# Side-chain edits in a minibinder against a bacterial response regulator

The target is a response regulator from Alphaproteobacteria, or possibly one domain of it, and the binder is a helical miniprotein of 63 residues.

Target sequence: MVFGKKKRRIVRVLIVEDEPLVAFDAEHYLTEEGFTVVATTDSVGEAIGHIIAAEKPDIVLVDLGLRDGNGADVAHAACAENIPVLIVSGRDPGEIQAIGLGCLTKPYKQRDLLAAIDICEALGEGKMPKRLPPGLRLFQSAAQ

Starting binder: SRRRRIMRSLKEFWDRLSPEQKRRLMAELRKYLAGDPEAEEALREIFREFGDEELFEEFLEVR

Co-folded model of the target and the binder:
């Protein structure tokens, strides 16, 4: 509870990313911003384990292009548990892999990652954002 | 997996750093991820200075 800081409902973040330096940067930036990164993993099995656990993440950040697995499986599992999903990827997933709330395209500025998470929270509260940061595209499913 | 082991090693390396060393590391990492052409060598120098250049080379092998 830092004075003057935004009070967030999304606090617990699961990061699913197989590029170690990208994953490390995201984890430490979000920790600096007051989030709790519950895990940073490149494993579909480990990620799903966190998604189905009793203490679930509030959001999943997932790269669909995991080298040793299918990030779409993680995204689908999170959706099945009603956990917001933000895809973070080097390319737009297109219509077929538009799973979750939206996609933030790499490379991104850290402030745009933060803004994207805040937008995901707003969407969960039924609020529509006025503006999107560069590189963020919301999926049609996000209007649900 | 090898990537998961490297991630754990990076967390252990991070835990050894002072707050100033952490700020230096993150500043150069952010330049590297943004595509700065000199940041790779700058990061290598930081890892070398803090005693684990080999860990940085492992990151390059799996990126």
């Amino acid at each position: 509870m830092v004075f003057g800081k935004k009070k967030r409902r999304i606090v617990r973040v699961l990061i699913v990313e197989d590029e170690p330096l990208v994953a490390f940067d995201a984890e430490h930036y979000l920790t600096e911003e007051g989030f709790t990164v519950v895990a940073t993993t490149d494993s579909v099995g480990e990620a799903i384990g966190h998604i189905i656990a009793a203490e679930k993440p509030d959001i999943v950040l997932v790269d669909l292009g995991l080298r040793d697995g299918n990030g779409a499986d993680v995204a689908h599992a999170a959706c099945a548990e009603n956990i917001p999903v933000l895809i973070v990827s080097g390319r737009d997933p297109g219509e077929i892999q538009a799973i979750g709330l939206g996609c933030l395209t790499k490379p991104y500025k850290q402030r745009d990652l933060l803004a994207a998470i805040d937008i995901c929270e707003a969407l969960g509260e039924g609020k529509m954002p006025k503006r999107l940061p560069p590189g963020l595209r919301l999926f049609q499913s996000a209007a649900q | 997996s090898r990537r998961r082991r490297i991630m754990r090693s990076l967390k252990e390396f991070w835990d050894r750093l002072s707050p100033e060393q952490k700020r230096r590391l993150m500043a150069e990492l952010r330049k590297y991820l943004a595509g700065d052409p000199e940041a790779e060598e700058a990061l290598r120098e930081i890892f070398r200075e803090f005693g684990d250049e080999e860990l940085f080379e492992e990151f390059l092998e799996v990126r």

The site on the target centers on a helical stretch bearing the nonpolar P20, L21, V22 and F24, followed by the polar D25, E27, H28 and E32. Around it lie the loop residues D18, E19, D42, R67, D68, P107 and Y108, with T40 in a strand and Q110 in another helix.

None of these binders has been made or assayed; all structures and binding effects are computed. Each variant carries one edit and is compared with the parent, the best design up to that point. The first parent is the starting binder, which cannot be placed on the target with confidence.

1. M26->H replaces a flexible, nonpolar side chain in binder helix 2 with a polar ring. The methionine has no assignable contacts, since the parent's position is uncertain. The predicted effect on binding is essentially null. The variant is not reliably placed either, and the parent is retained.

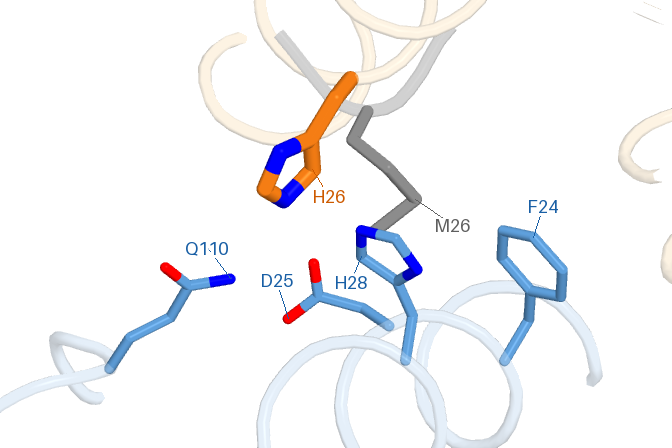
Binder edit M26->H with target F24, D25, H28 and Q110; in the close-ups, the old side chain is gray, the new one orange and the target's residues blue. Here and below, any dashes link polar atoms that lie close in one sampled model; the text counts only contacts that most of the models share.

2. L10->W puts a bulky indole in binder helix 1, in place of a leucine whose partners are unknown. The change seems to hurt predicted binding. No dependable complex emerges, so poor accommodation of the ring is only a possibility.

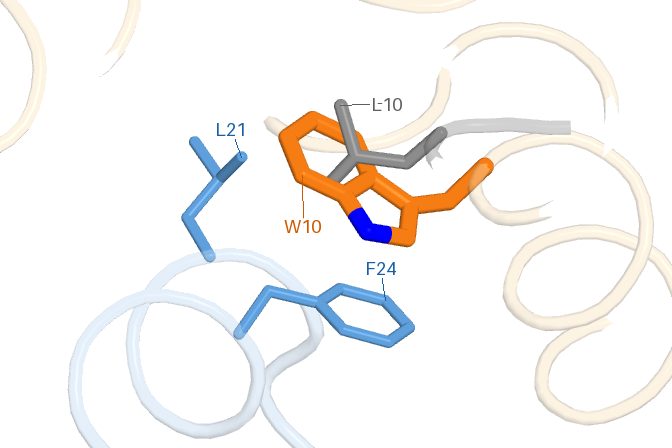
Binder edit L10->W with target L21 and F24.

3. L10->E gives the same position a negative charge. The modelled interaction loses strength against the parent, and the geometry remains unresolved. Since a larger aromatic and an acid both do worse, the position may prefer a hydrophobic side chain of moderate size. L10 stays.

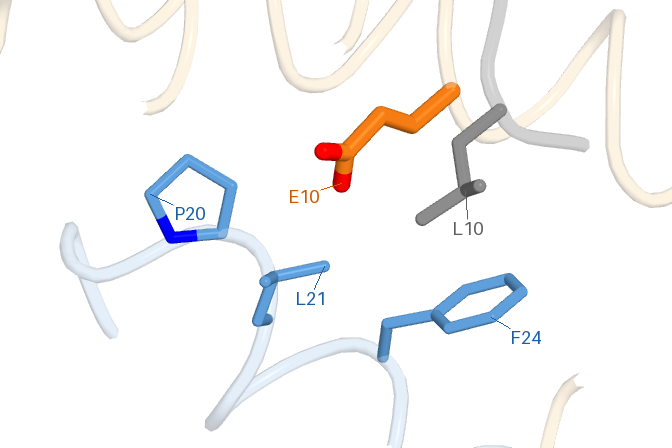
Binder edit L10->E with target P20, L21 and F24.

4. Y32->H exchanges a tyrosine in binder helix 2, with no established target contacts, for a smaller ring. The variant is expected to be a looser binder than the parent. With neither design reliably docked, no contact explains the loss.

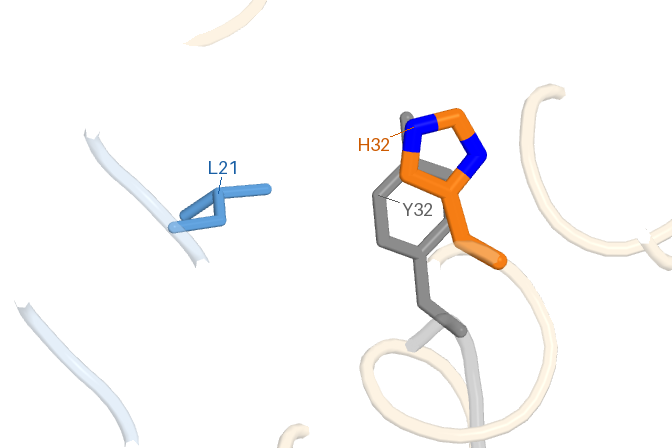
Binder edit Y32->H with target L21.

5. S1->Y adds an aromatic ring to the loop at the binder's N terminus, where the serine has no known partner. The computed effect on binding is unfavorable. The binder's position is still uncertain, and so is the cause.

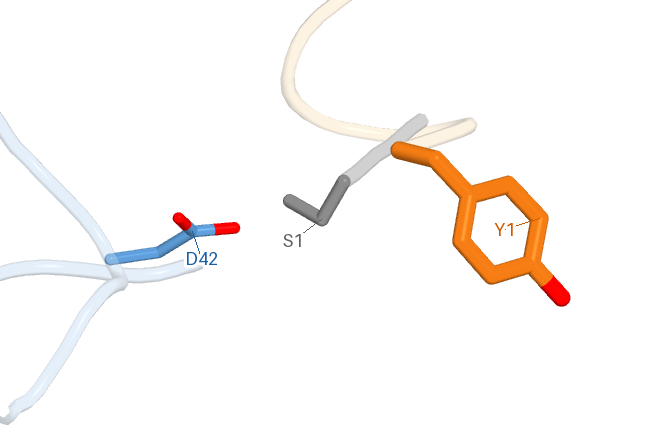
Binder edit S1->Y with target D42.

6. V62->Q replaces a branched, nonpolar residue in binder helix 4, its contacts undefined, with a longer amide. The change seems to do little to predicted binding. Glutamine generally suits a helix better than valine, but the variant finds no clear binding mode and is not kept.

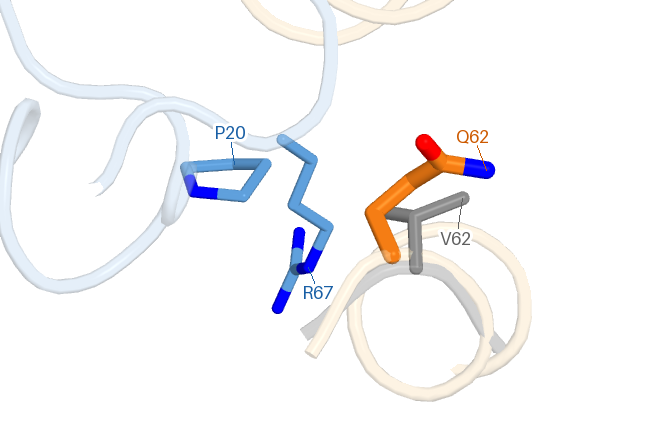
Binder edit V62->Q with target P20 and R67.

7. R4->W trades a positive charge in binder helix 1 for a broad aromatic surface. What the arginine touches is unresolved. The modelled interaction keeps about the strength of the parent, again without a trustworthy placement.

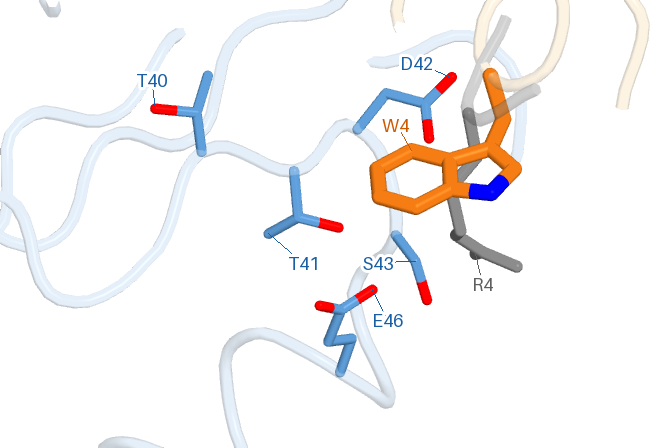
Binder edit R4->W with target T40, D42 and E46.

8. R4->V puts a small hydrophobic side chain in place of the same arginine. The variant is predicted to bind neither tighter nor looser, and its orientation remains unclear. Three very different residues thus fare alike here, which suggests that position 4 is not what limits this parent. R4 stays.

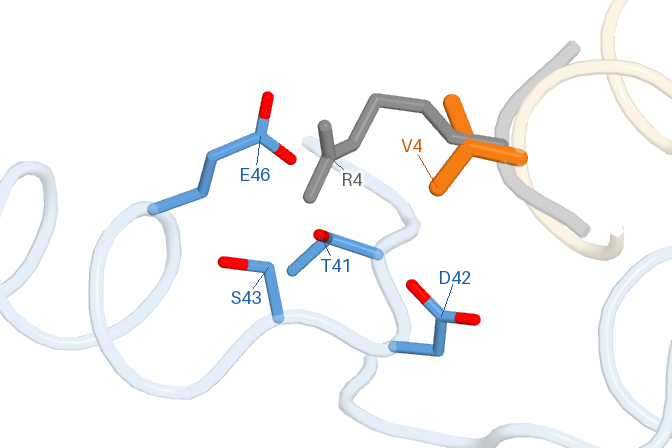
Binder edit R4->V with target D42, S43 and E46.

9. W14->Y replaces an indole in binder helix 1, for which no contacts can be assigned, with a smaller phenol. The predicted effect on binding is strongly favorable. The binder now takes a well-defined position, with Y14 lying against target F24 and H28 and hydrogen bonding to H28. Tyrosine probably suits this partly polar patch because it offers both a ring for packing and a hydroxyl at its tip. This variant becomes the parent.

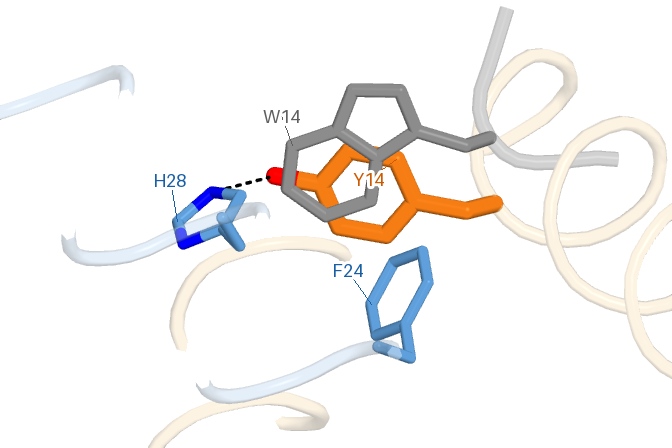
Binder edit W14->Y with target F24 and H28.

10. R3->A truncates an arginine in binder helix 1. In the parent it rests against target D18 and R67, hydrogen bonds to the D18 backbone and forms a salt bridge with D68. The change seems to leave predicted binding about where it was. A3 touches target D42; elsewhere, binder L29 gains contact with target F24, and binder F59 leaves target P20. The arginine's attractions may be offset by repulsion from the like-charged R67, making its removal inexpensive. The parent keeps R3.

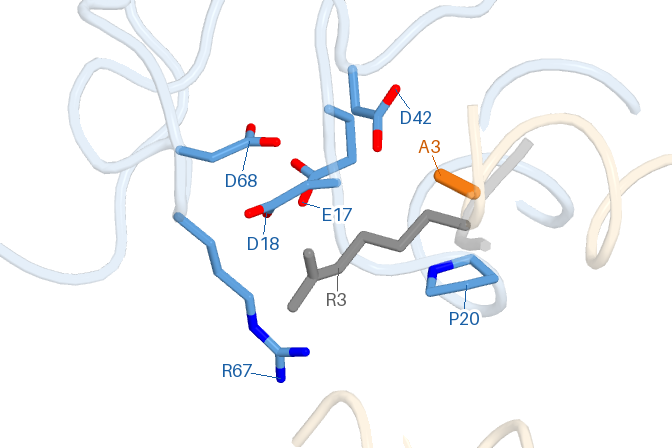
Binder edit R3->A with target D18, D42, R67 and D68.

11. M26->G removes a side chain from binder helix 2 that, in the present parent, lies against target F24 and H28. The modelled interaction gains strength. G26 only grazes target D25, but the whole binder shifts: its L10 meets target P20, its K22 meets target H28, and its Y14 hydrogen bonds to the backbone of target F24. In exchange, binder R3 loses its packing with target D18 and its salt bridge to D68, and binder R4 loses a salt bridge to target E46. Glycine usually destabilizes a helix, so the benefit plausibly comes from making room for the new seating. Histidine, tried in the earlier parent, would not free that space. G26 is carried forward.

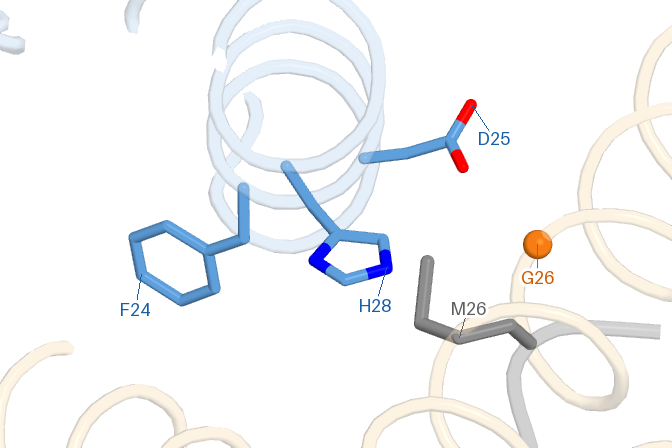
Binder edit M26->G with target F24, D25 and H28.

12. K11->R conserves the positive charge of a residue in binder helix 1 that leans on target F24. The edit is predicted to give a tighter binder. R11 keeps the F24 contact and adds a salt bridge to target E27. Its longer reach and broad guanidinium group probably let it engage the acid while staying against the ring. This variant becomes the parent.

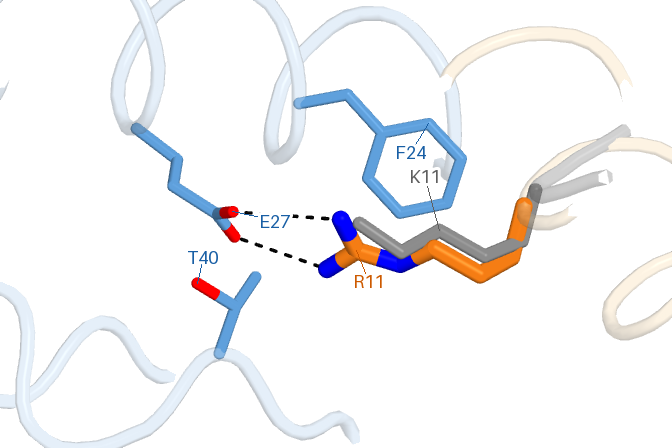
Binder edit K11->R with target F24, E27 and T40.

13. Y14->F removes only the hydroxyl from the binder tyrosine, which contacts target F24 and H28 and hydrogen bonds to the F24 backbone. The computed effect on binding is strongly unfavorable. F14 retains just the packing with F24, and the binder moves. Its L29 gains contact with target F24 and D25, and its L33 with D25, but its K22 leaves target H28. The salt bridges from binder R23 to target E32 and from binder R30 to target D25 also break. The hydroxyl therefore appears to help set the alignment of the whole interface.

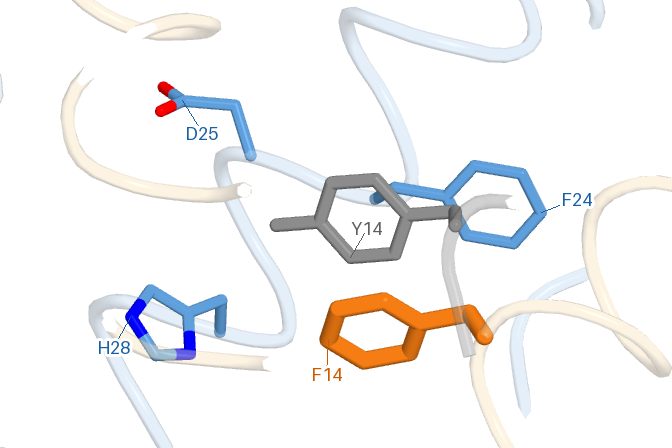
Binder edit Y14->F with target F24, D25 and H28.

14. Y14->Q keeps a hydrogen-bonding group but gives up the ring that lies against target F24 and H28. The change seems to hurt predicted binding severely, and the variant can no longer be placed with confidence. Taken with tryptophan and phenylalanine, this suggests that neither aromaticity nor polarity suffices unless arranged as in tyrosine. Y14 stays.

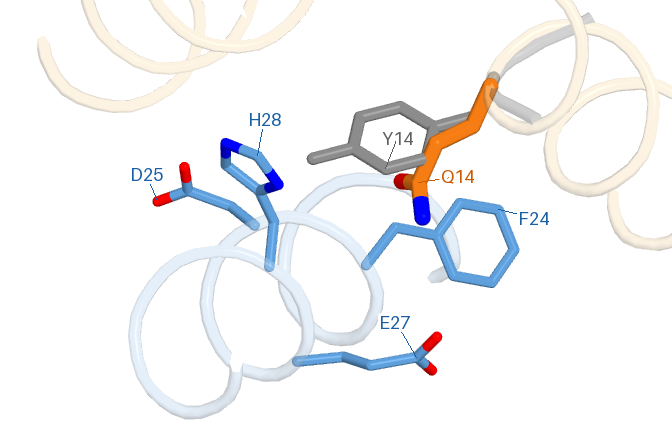
Binder edit Y14->Q, laid onto the parent's pose, with target F24, D25, E27 and H28.

15. R11->E reverses the charge of the binder residue that touches target F24 and pairs with E27. The modelled interaction is far weaker than the parent's, and no reliable arrangement remains. A carboxylate here would forfeit the salt bridge and probably be repelled by E27.

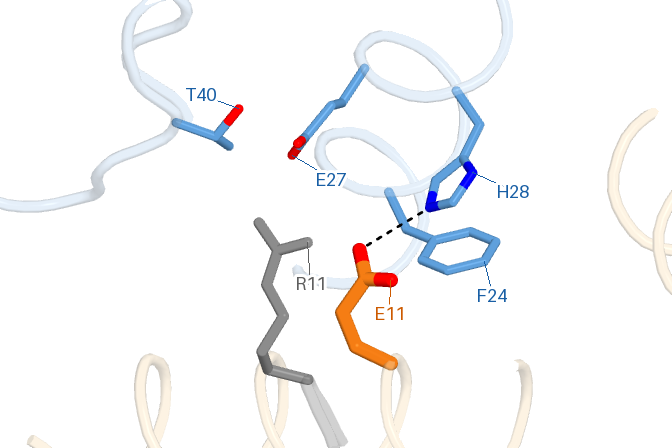
Binder edit R11->E with target F24, E27, H28 and T40.

16. K22->H substitutes a shorter, mostly neutral ring for the lysine in binder helix 2 that lies along target H28. The variant is expected to bind much more loosely. H22 makes only glancing contact with H28. Binder F59 gains target P20, but binder Y14 loses its hydrogen bond to the target F24 backbone, and binder R23 its salt bridge to target E32. Lysine's reach or charge may help hold this edge of the interface together.

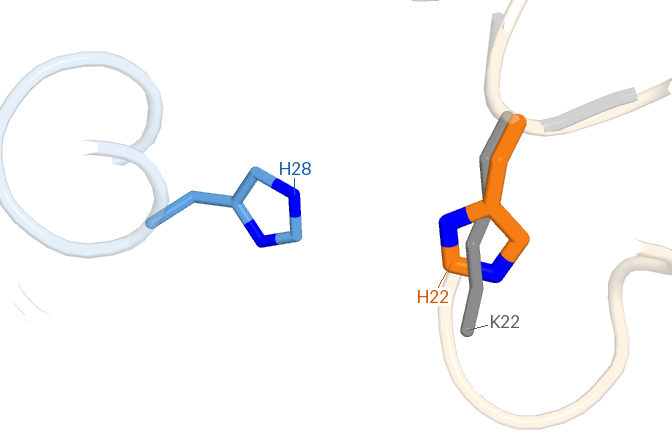
Binder edit K22->H, with the parent laid onto the variant's pose, beside target H28.

17. K22->S shortens the same lysine, the partner of target H28, to a small polar side chain. The predicted effect on binding is highly unfavorable, and the binder has no dependable position. Both replacements sacrifice length and positive charge, so they do not show which matters more. K22 stays.

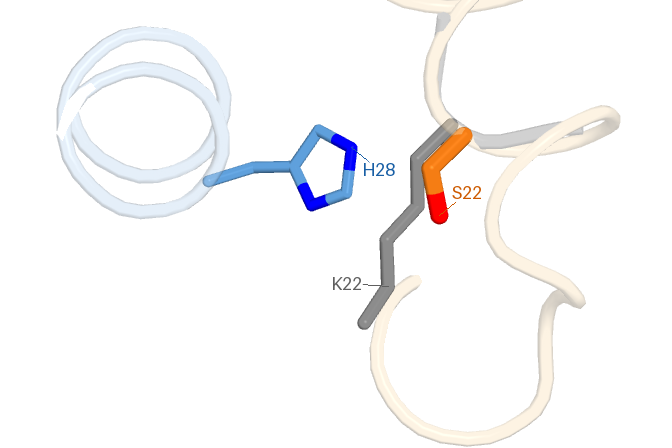
Binder edit K22->S, laid onto the parent's pose, with target H28.

18. R11->A leaves a methyl group where the binder arginine spans target F24 and E27. The change seems to do great harm to predicted binding, and the placement becomes uncertain. Alanine introduces no negative charge, so repulsion need not be the whole explanation for the glutamate result. The position appears to need a long, positive side chain, with arginine preferred over lysine. R11 stays.

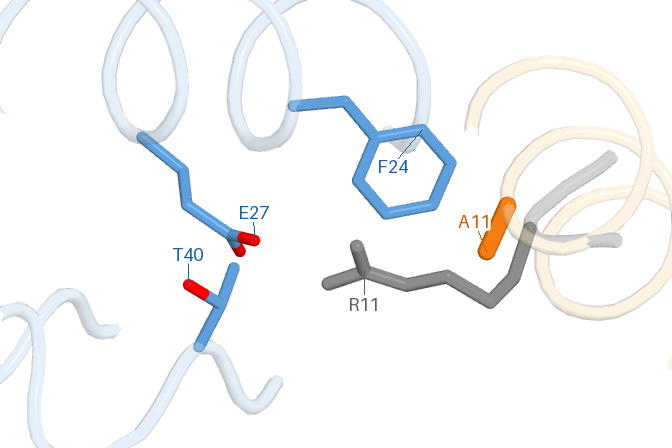
Binder edit R11->A, laid onto the parent's pose, with target F24, E27 and T40.

19. F59->L puts an aliphatic side chain in binder helix 4, where phenylalanine contacts target L21. The modelled interaction keeps roughly the strength of the parent. L59 touches both target P20 and L21. Binder R3 regains its packing with target D18 and its salt bridge to D68, and binder M7 meets target A23. Meanwhile, binder L10 and K22 leave target P20 and H28, respectively, and binder Y14 loses its bond to the target F24 backbone. The gains and losses apparently balance, a caution against treating any one of these contacts as indispensable. The parent is retained.

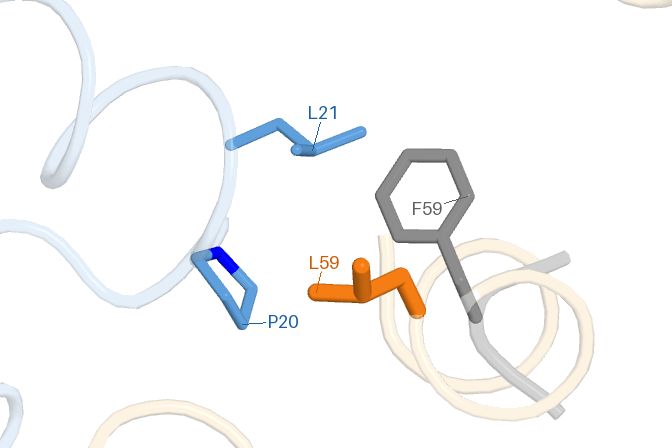
Binder edit F59->L with target P20 and L21.

The best design of the series is variant 12, which combines W14->Y, M26->G and K11->R. It has a confidently modelled interface and is predicted to bind far better than the starting binder.

Final binder: SRRRRIMRSLREFYDRLSPEQKRRLGAELRKYLAGDPEAEEALREIFREFGDEELFEEFLEVR

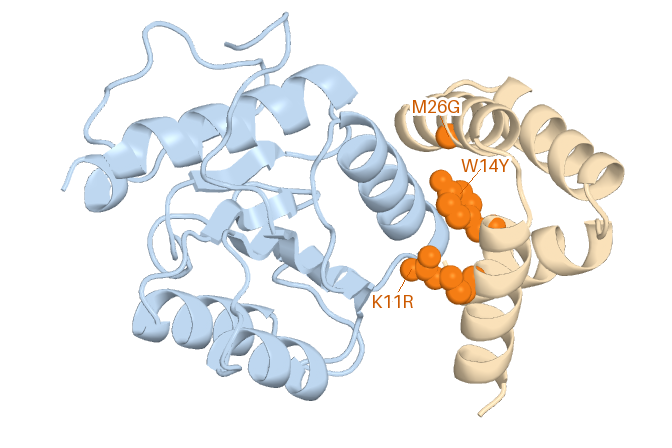
The whole final complex, with the target pale blue, the binder pale orange and the side chains that differ from the start as orange spheres.

Against this target, the predictions favor a binder built around target F24, E27 and H28. They call for tyrosine at binder position 14, to combine ring packing with a hydrogen bond, and arginine at 11, to lie against F24 while pairing with E27. Lysine at 22 reaches H28, and glycine at 26 apparently leaves room for the binder to settle.

In the modelled complex, nonpolar binder residues cover the neighboring hydrophobic patch: M7 and L10 on target P20, L29 on target L21 and V22, and F47 and F59 on target L21. Binder arginines 3, 23 and 30 pair with target D42, E32 and D25, respectively, and binder V62 and R63 make backbone hydrogen bonds to target R67. Most of these supporting contacts are not tested individually, although position 3 tolerates alanine and position 59 leucine.

The predictions weigh most heavily against removing the hydroxyl or the ring at binder position 14, truncating the side chain or reversing its charge at 11, and placing a shorter, uncharged residue at 22. They also disfavor tryptophan or glutamate at 10, histidine at 32 and tyrosine at 1, though those comparisons come from a parent whose binding geometry is unresolved.